# Side-chain swaps in a minibinder against a DeoR family regulator

The target was a DeoR family transcriptional regulator from Morganella.

Target sequence, possibly a single domain: MNPIKRKEYILDLLNQQGEVSVQDLADTLNVTSETIRRDLSILEKEGEIIKIHGGAKKKKRERKSDVEVKSVRSGVENG

Starting minibinder: PSPEAERLAREIQRRLEEAKRKGPKAFEREIERAAREIRRSPLALEVSEYLMREMRKIKLGKSPAGRLARRFLLLLGLIAFERRQALRAAQ

None of these binders was made or assayed; all structures and outcomes are computed predictions.

## Helix 4 and its helix 3 flank

The first mutant, Q85E, was level with the starting design by the score. On binder helix 4, Q85 had only grazed the target's E8. The glutamate formed a salt bridge with target K5 but also brought its negative charge near E8, so attraction and repulsion may have cancelled. The starting design remained the template, the design on which further swaps were made.

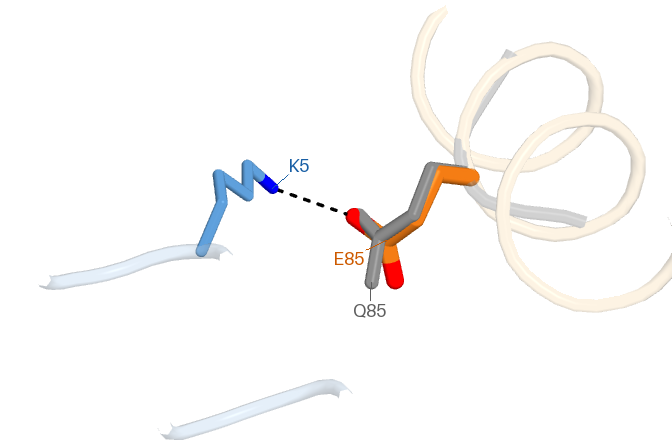
Q85E beside target K5, with the old side chain gray, the new one orange and the target blue. The close-ups each come from a single predicted structure, whose polar contacts are dashed; the discussion ignores those that don't recur across predictions.

R56H/R84L was predicted to diminish binding. In the template, R56 on helix 3 lay against target Q17, and R84 on helix 4 paired with target D12. Both replacements were shorter, and leucine could not form a salt bridge. The mutant had no reliable pose, so neither loss could be singled out.

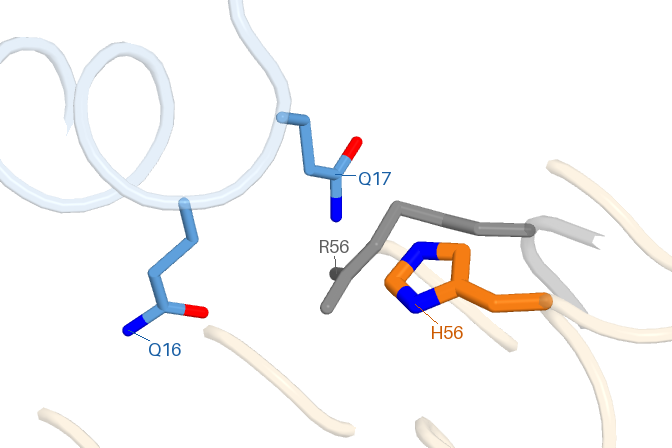
R56H near target Q16 and Q17.

The calculation was essentially indifferent to L73F/F81I, which was not kept. On helix 4, F73 retained the contact with target Q17 and added a backbone hydrogen bond, while I81 traded target E8 for L13. Binder M52 reached target Q16, but L74 lost some contacts and R84 its salt bridge. Gains and losses plausibly balanced.

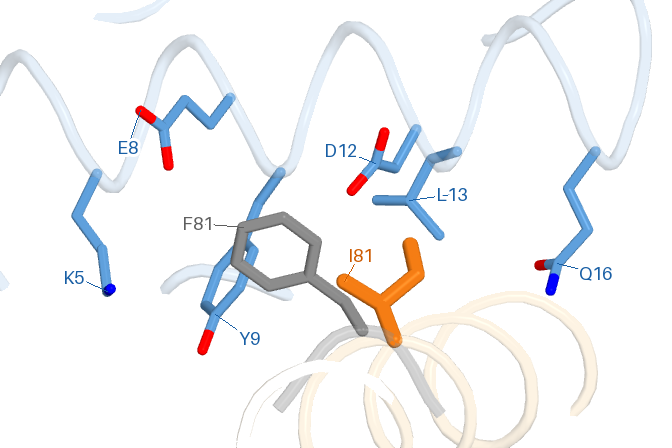
F81I among target E8, Y9, D12 and L13.

## The surface around target Y9 and D24

L73Q/L78V was far inferior by the score. These binder leucines had rested on target Q17 and Y9, respectively, and without them no dependable complex emerged. A polar glutamine and a smaller valine may have offered too little nonpolar surface, and valine also suits helices less well.

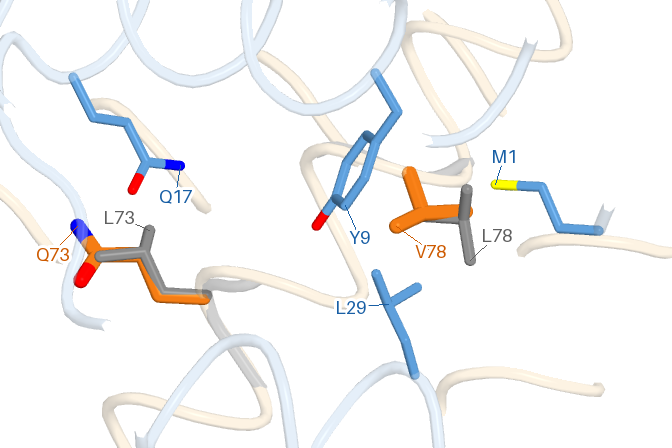
L73Q/L78V laid onto the template's pose, near target Y9 and Q17.

The calculation disfavored L74G/L78I. Binder L74 had nestled against target L13, D24 and T28 and made a backbone hydrogen bond with Y9. Glycine removed that side chain entirely, while isoleucine changed the shape presented to Y9. Poorer packing was a likely cause, although the mutant could not be placed with confidence.

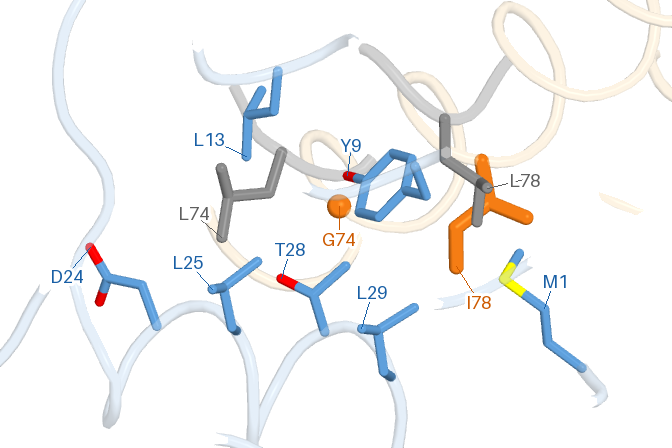
L74G/L78I with target Y9, L13, D24 and T28.

R67N/R71E was inferior to the template by the score. Early in helix 4, R67 had formed salt bridges with target D24 and D27, while R71 skimmed target D27 and T28. The new pose was uncertain, but removing two positive charges and adding a negative one probably suited this acidic patch poorly.

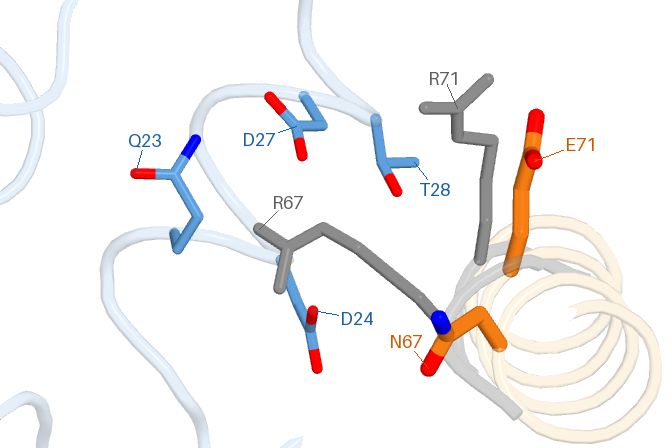
R67N/R71E opposite target D24, D27 and T28.

## The surface around target E8 and D12

G77W was predicted to boost binding. The glycine, midway along helix 4, had scarcely reached target Y9 and D12. Tryptophan spread across Y9, D12, L13 and Q16 and hydrogen-bonded to D12, as its broad ring and NH group allow. Filling this space apparently outweighed the loss of binder R84's salt bridge with D12. This mutant became the template.

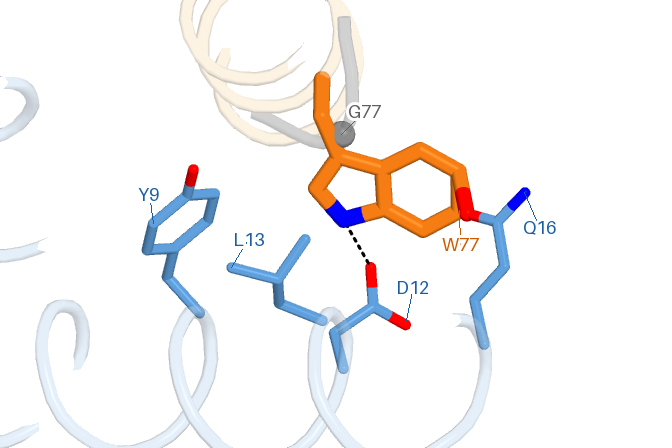
G77W with target Y9, D12, L13 and Q16.

Against the new template, L74Y/Q85D was strongly disfavored. Binder L74 had sat among target L13, D24 and T28, and Q85 had by now acquired a hydrogen bond to target E8. Tyrosine may have been too bulky, and aspartate may have repelled E8, but there was no trustworthy pose to confirm either idea.

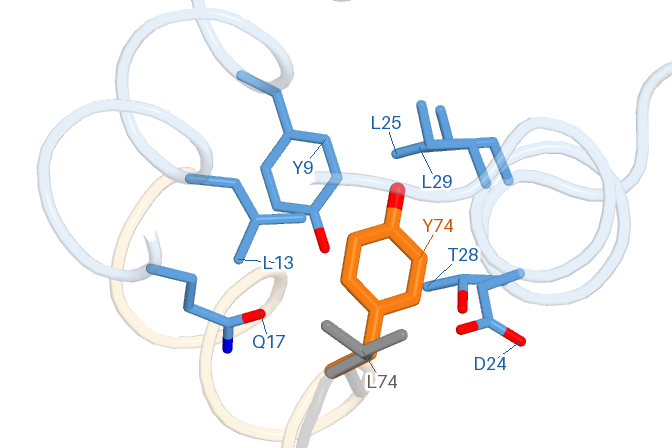
L74Y laid onto the template's pose, among target L13, D24 and T28.

E82F/R84Y was predicted to diminish binding sharply. Late in helix 4, E82 had leaned on target M1, and R84 only brushed target D12. Exchanging both charges for aromatic rings left the binder without a well-defined placement. Those modest contacts did not explain so large a drop.

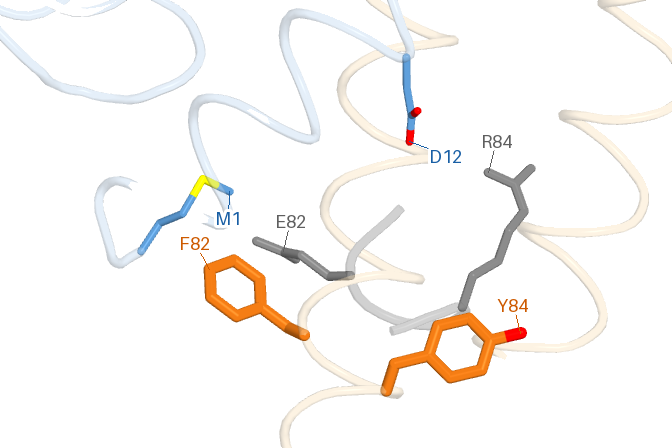
E82F/R84Y near target M1 and D12.

F81M/Q85K came out far inferior by the score. Binder F81 had covered target M1, E8, Y9 and D12, whereas methionine met only K5, and K85 lost glutamine's hydrogen bond to E8. The pose shifted, bringing binder W77 onto M1 and E8 and taking L74 away from target Y9, L13 and D24. The original pair may have helped hold the helix in register.

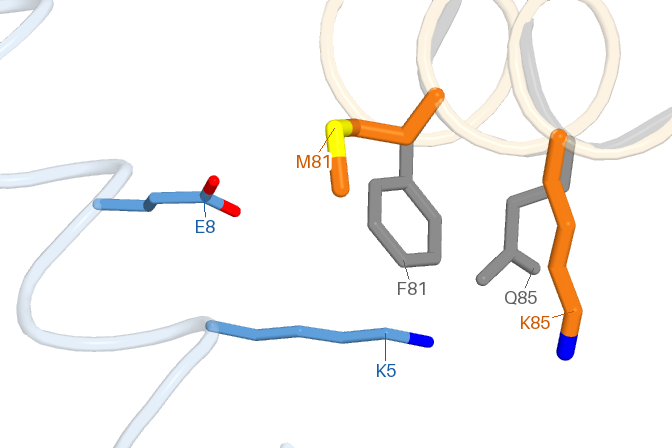
F81M/Q85K near target K5 and E8, with the old binder laid onto the new pose.

## Helix 3 and the neighboring stretch of helix 4

The calculation strongly favored S48G/M52H, and both swaps were carried forward. Neither helix 3 position had held a steady contact before. G48 still had none, but H52 settled against target Q16 and hydrogen-bonded to Q17, a natural pairing of a polar ring with glutamines. Binder R56 also packed against Q17 and bonded to its backbone, and L74 reached target L25, although Q85 lost its bond to target E8. The contacts pointed toward histidine, but neither swap was tried alone.

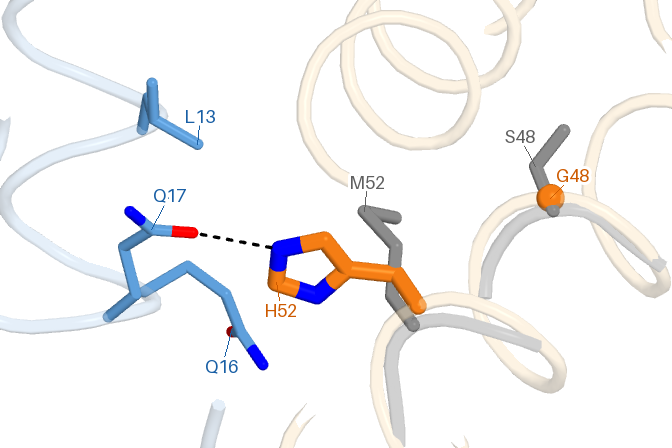
S48G/M52H with target L13, Q16 and Q17, the old binder laid onto the new pose.

R56K/F81W was predicted to diminish binding greatly. W81 covered a broader patch, from target M1 to D12, and hydrogen-bonded to D12, while binder W77 gained a bond to target Q16. However, K56 lost arginine's hold on target Q17, and binder H52 let go of both Q16 and Q17. Extra contacts on helix 4 seemingly could not repay the release of helix 3.

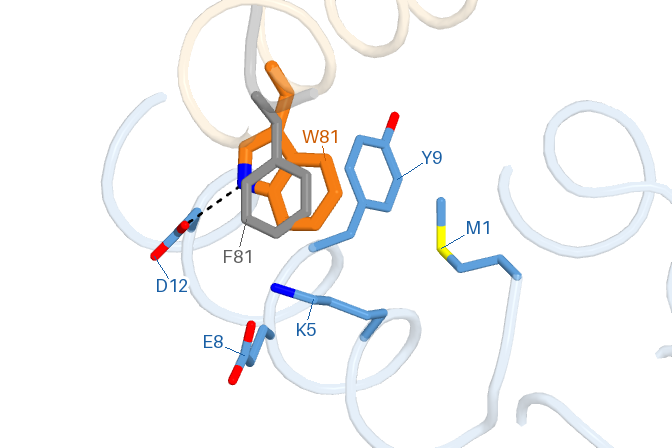
F81W with target M1, K5, E8, Y9 and D12.

G66A/L76A was superior by the score and became the template. Neither helix 4 position touched the target steadily before or after, so their contacts offered no explanation. Alanine favors helices more than glycine does, and the pair may have adjusted the binder's own fold.

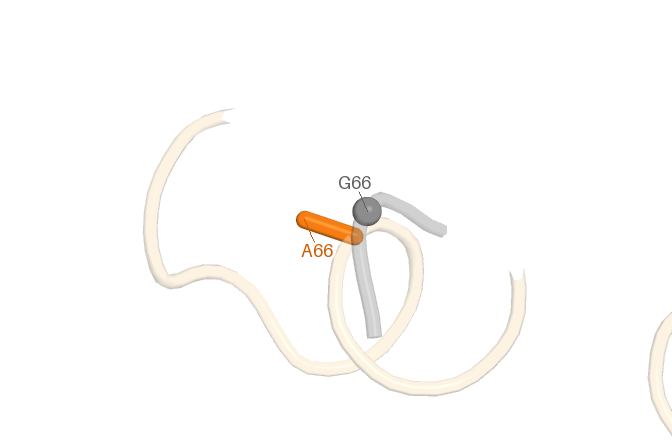
G66A, with no target residue close enough to be drawn.

H52N/R84K was heavily disfavored by the calculation. Asparagine preserved histidine's contacts with target Q16 and Q17, but lysine hardly reached target D12, with which R84 had regained its salt bridge. Binder R56 also lost its bond to the Q17 backbone, and L74 its contact with target L25. Even chemically similar replacements appeared to loosen the wider interface.

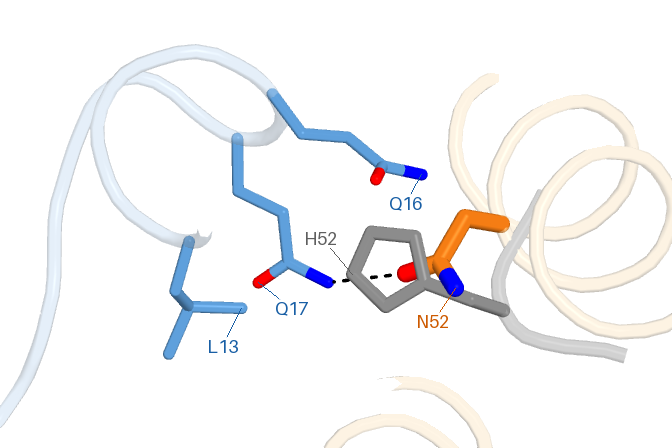
H52N beside target L13, Q16 and Q17.

By the score, H52D/L78W was far inferior. Binder H52 had engaged target Q16 and Q17, while L78 now fitted against target M1, Y9 and L29. No convincing pose was found. Aspartate may have been costly to shield from water, and tryptophan may have overfilled the leucine's site.

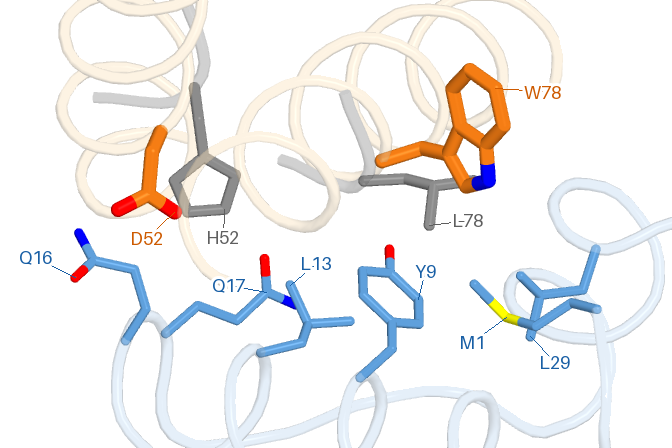
H52D/L78W laid onto the template's pose, near target M1, Y9, Q16, Q17 and L29.

With H52Q/R56G, predicted binding diminished steeply. Neither new residue kept a steady contact, so the hydrogen bonds to target Q17 vanished along with H52's packing against target Q16. Binder L74 again slipped off target L25. As with R56K/F81W, disengaging helix 3 went with a large penalty.

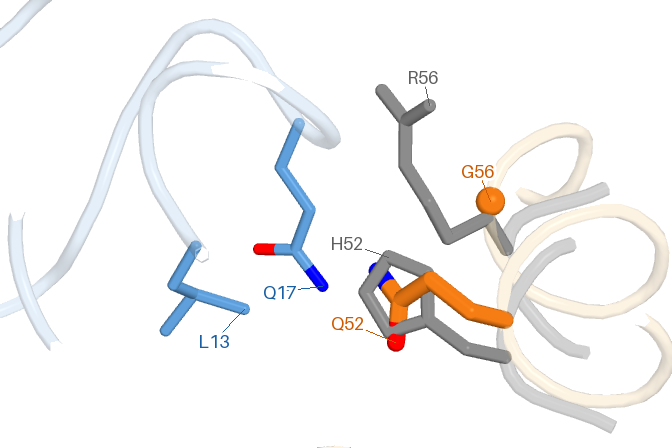
H52Q/R56G near target L13 and Q17, with the old binder laid onto the new pose.

## The patch between target L13 and T28

The calculation strongly disfavored R70I/L74G. Binder R70 had lain along target D24 in a salt bridge, and L74 had contacted target L13, D24, L25 and T28. Removing a charge pair and the adjacent packing together probably explained why the binder could no longer be placed reliably.

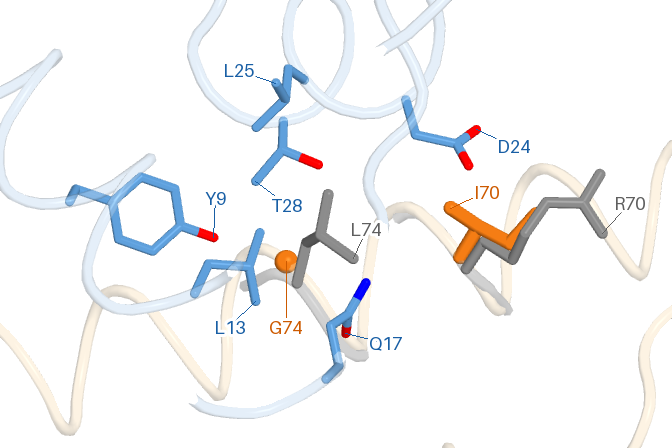
R70I/L74G laid onto the template's pose, with target L13, D24, L25 and T28.

L74M/R84H was far inferior to the template by the score. Methionine reproduced leucine's contacts, but histidine lost the salt bridge with target D12. Binder R56 gave up its bond to the target Q17 backbone and R70 its packing against target D24, and a new salt bridge from R71 to target D27 evidently did not compensate. Losing R84 may have mattered, though a subtler misfit of methionine could not be excluded.

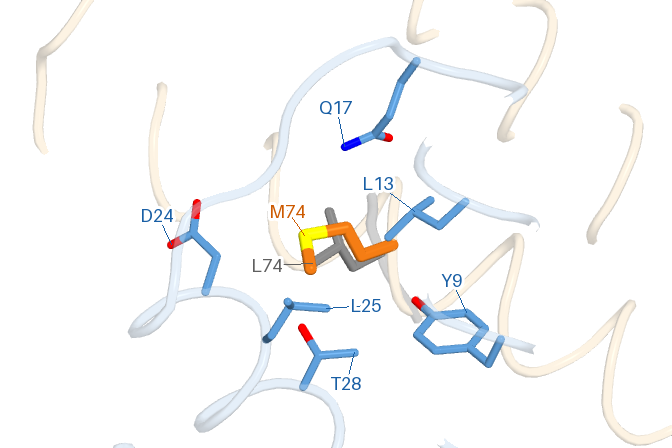
L74M among target Y9, L13, D24, L25 and T28.

## The whole interface

The best design combined S48G/M52H/G66A/L76A/G77W. It was far superior to the start by the score, with a confidently predicted interface.

Final sequence: PSPEAERLAREIQRRLEEAKRKGPKAFEREIERAAREIRRSPLALEVGEYLHREMRKIKLGKSPAARLARRFLLLAWLIAFERRQALRAAQ

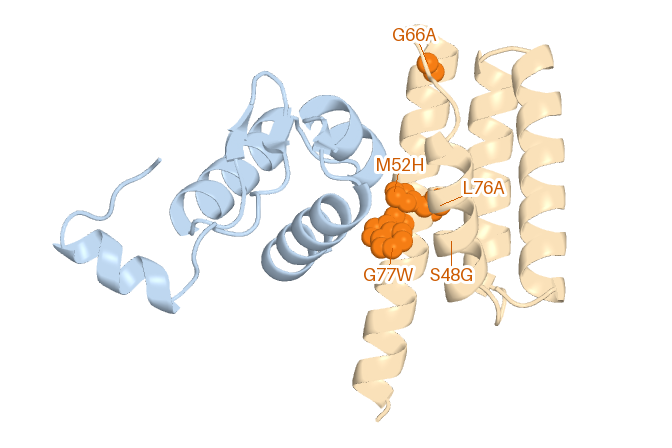
The final complex, with the target pale blue, the binder pale orange and side chains that differ from the start as orange spheres.

The predictions favored a nonpolar face on binder helix 4, laid over target Y9 and L13. It comprised leucines at 74 and 78, phenylalanine at 81, and a tryptophan at 77 that both packed broadly and hydrogen-bonded to target D12. G77W was the only gain traced to a single swap. Isoleucine at 81 was tolerated alongside phenylalanine at 73.

Around that face, the predictions favored polar partners: binder H52 and R56 for the target's Q16 and Q17 patch, and arginines at 70 and 84 for target D24 and D12. Small residues at binder positions 48, 66 and 76 accompanied gains without steady target contact.

The disfavored swaps all came in pairs, so individual blame remained uncertain. Taken together, the predictions argued against resizing the binder's leucines at 74 and 78, replacing H52 or the arginines at 56, 70 and 84, and facing the target's acidic patches with unpaired negative charge. Added contacts at one site were a poor trade when helix 3 lost its hold on the target.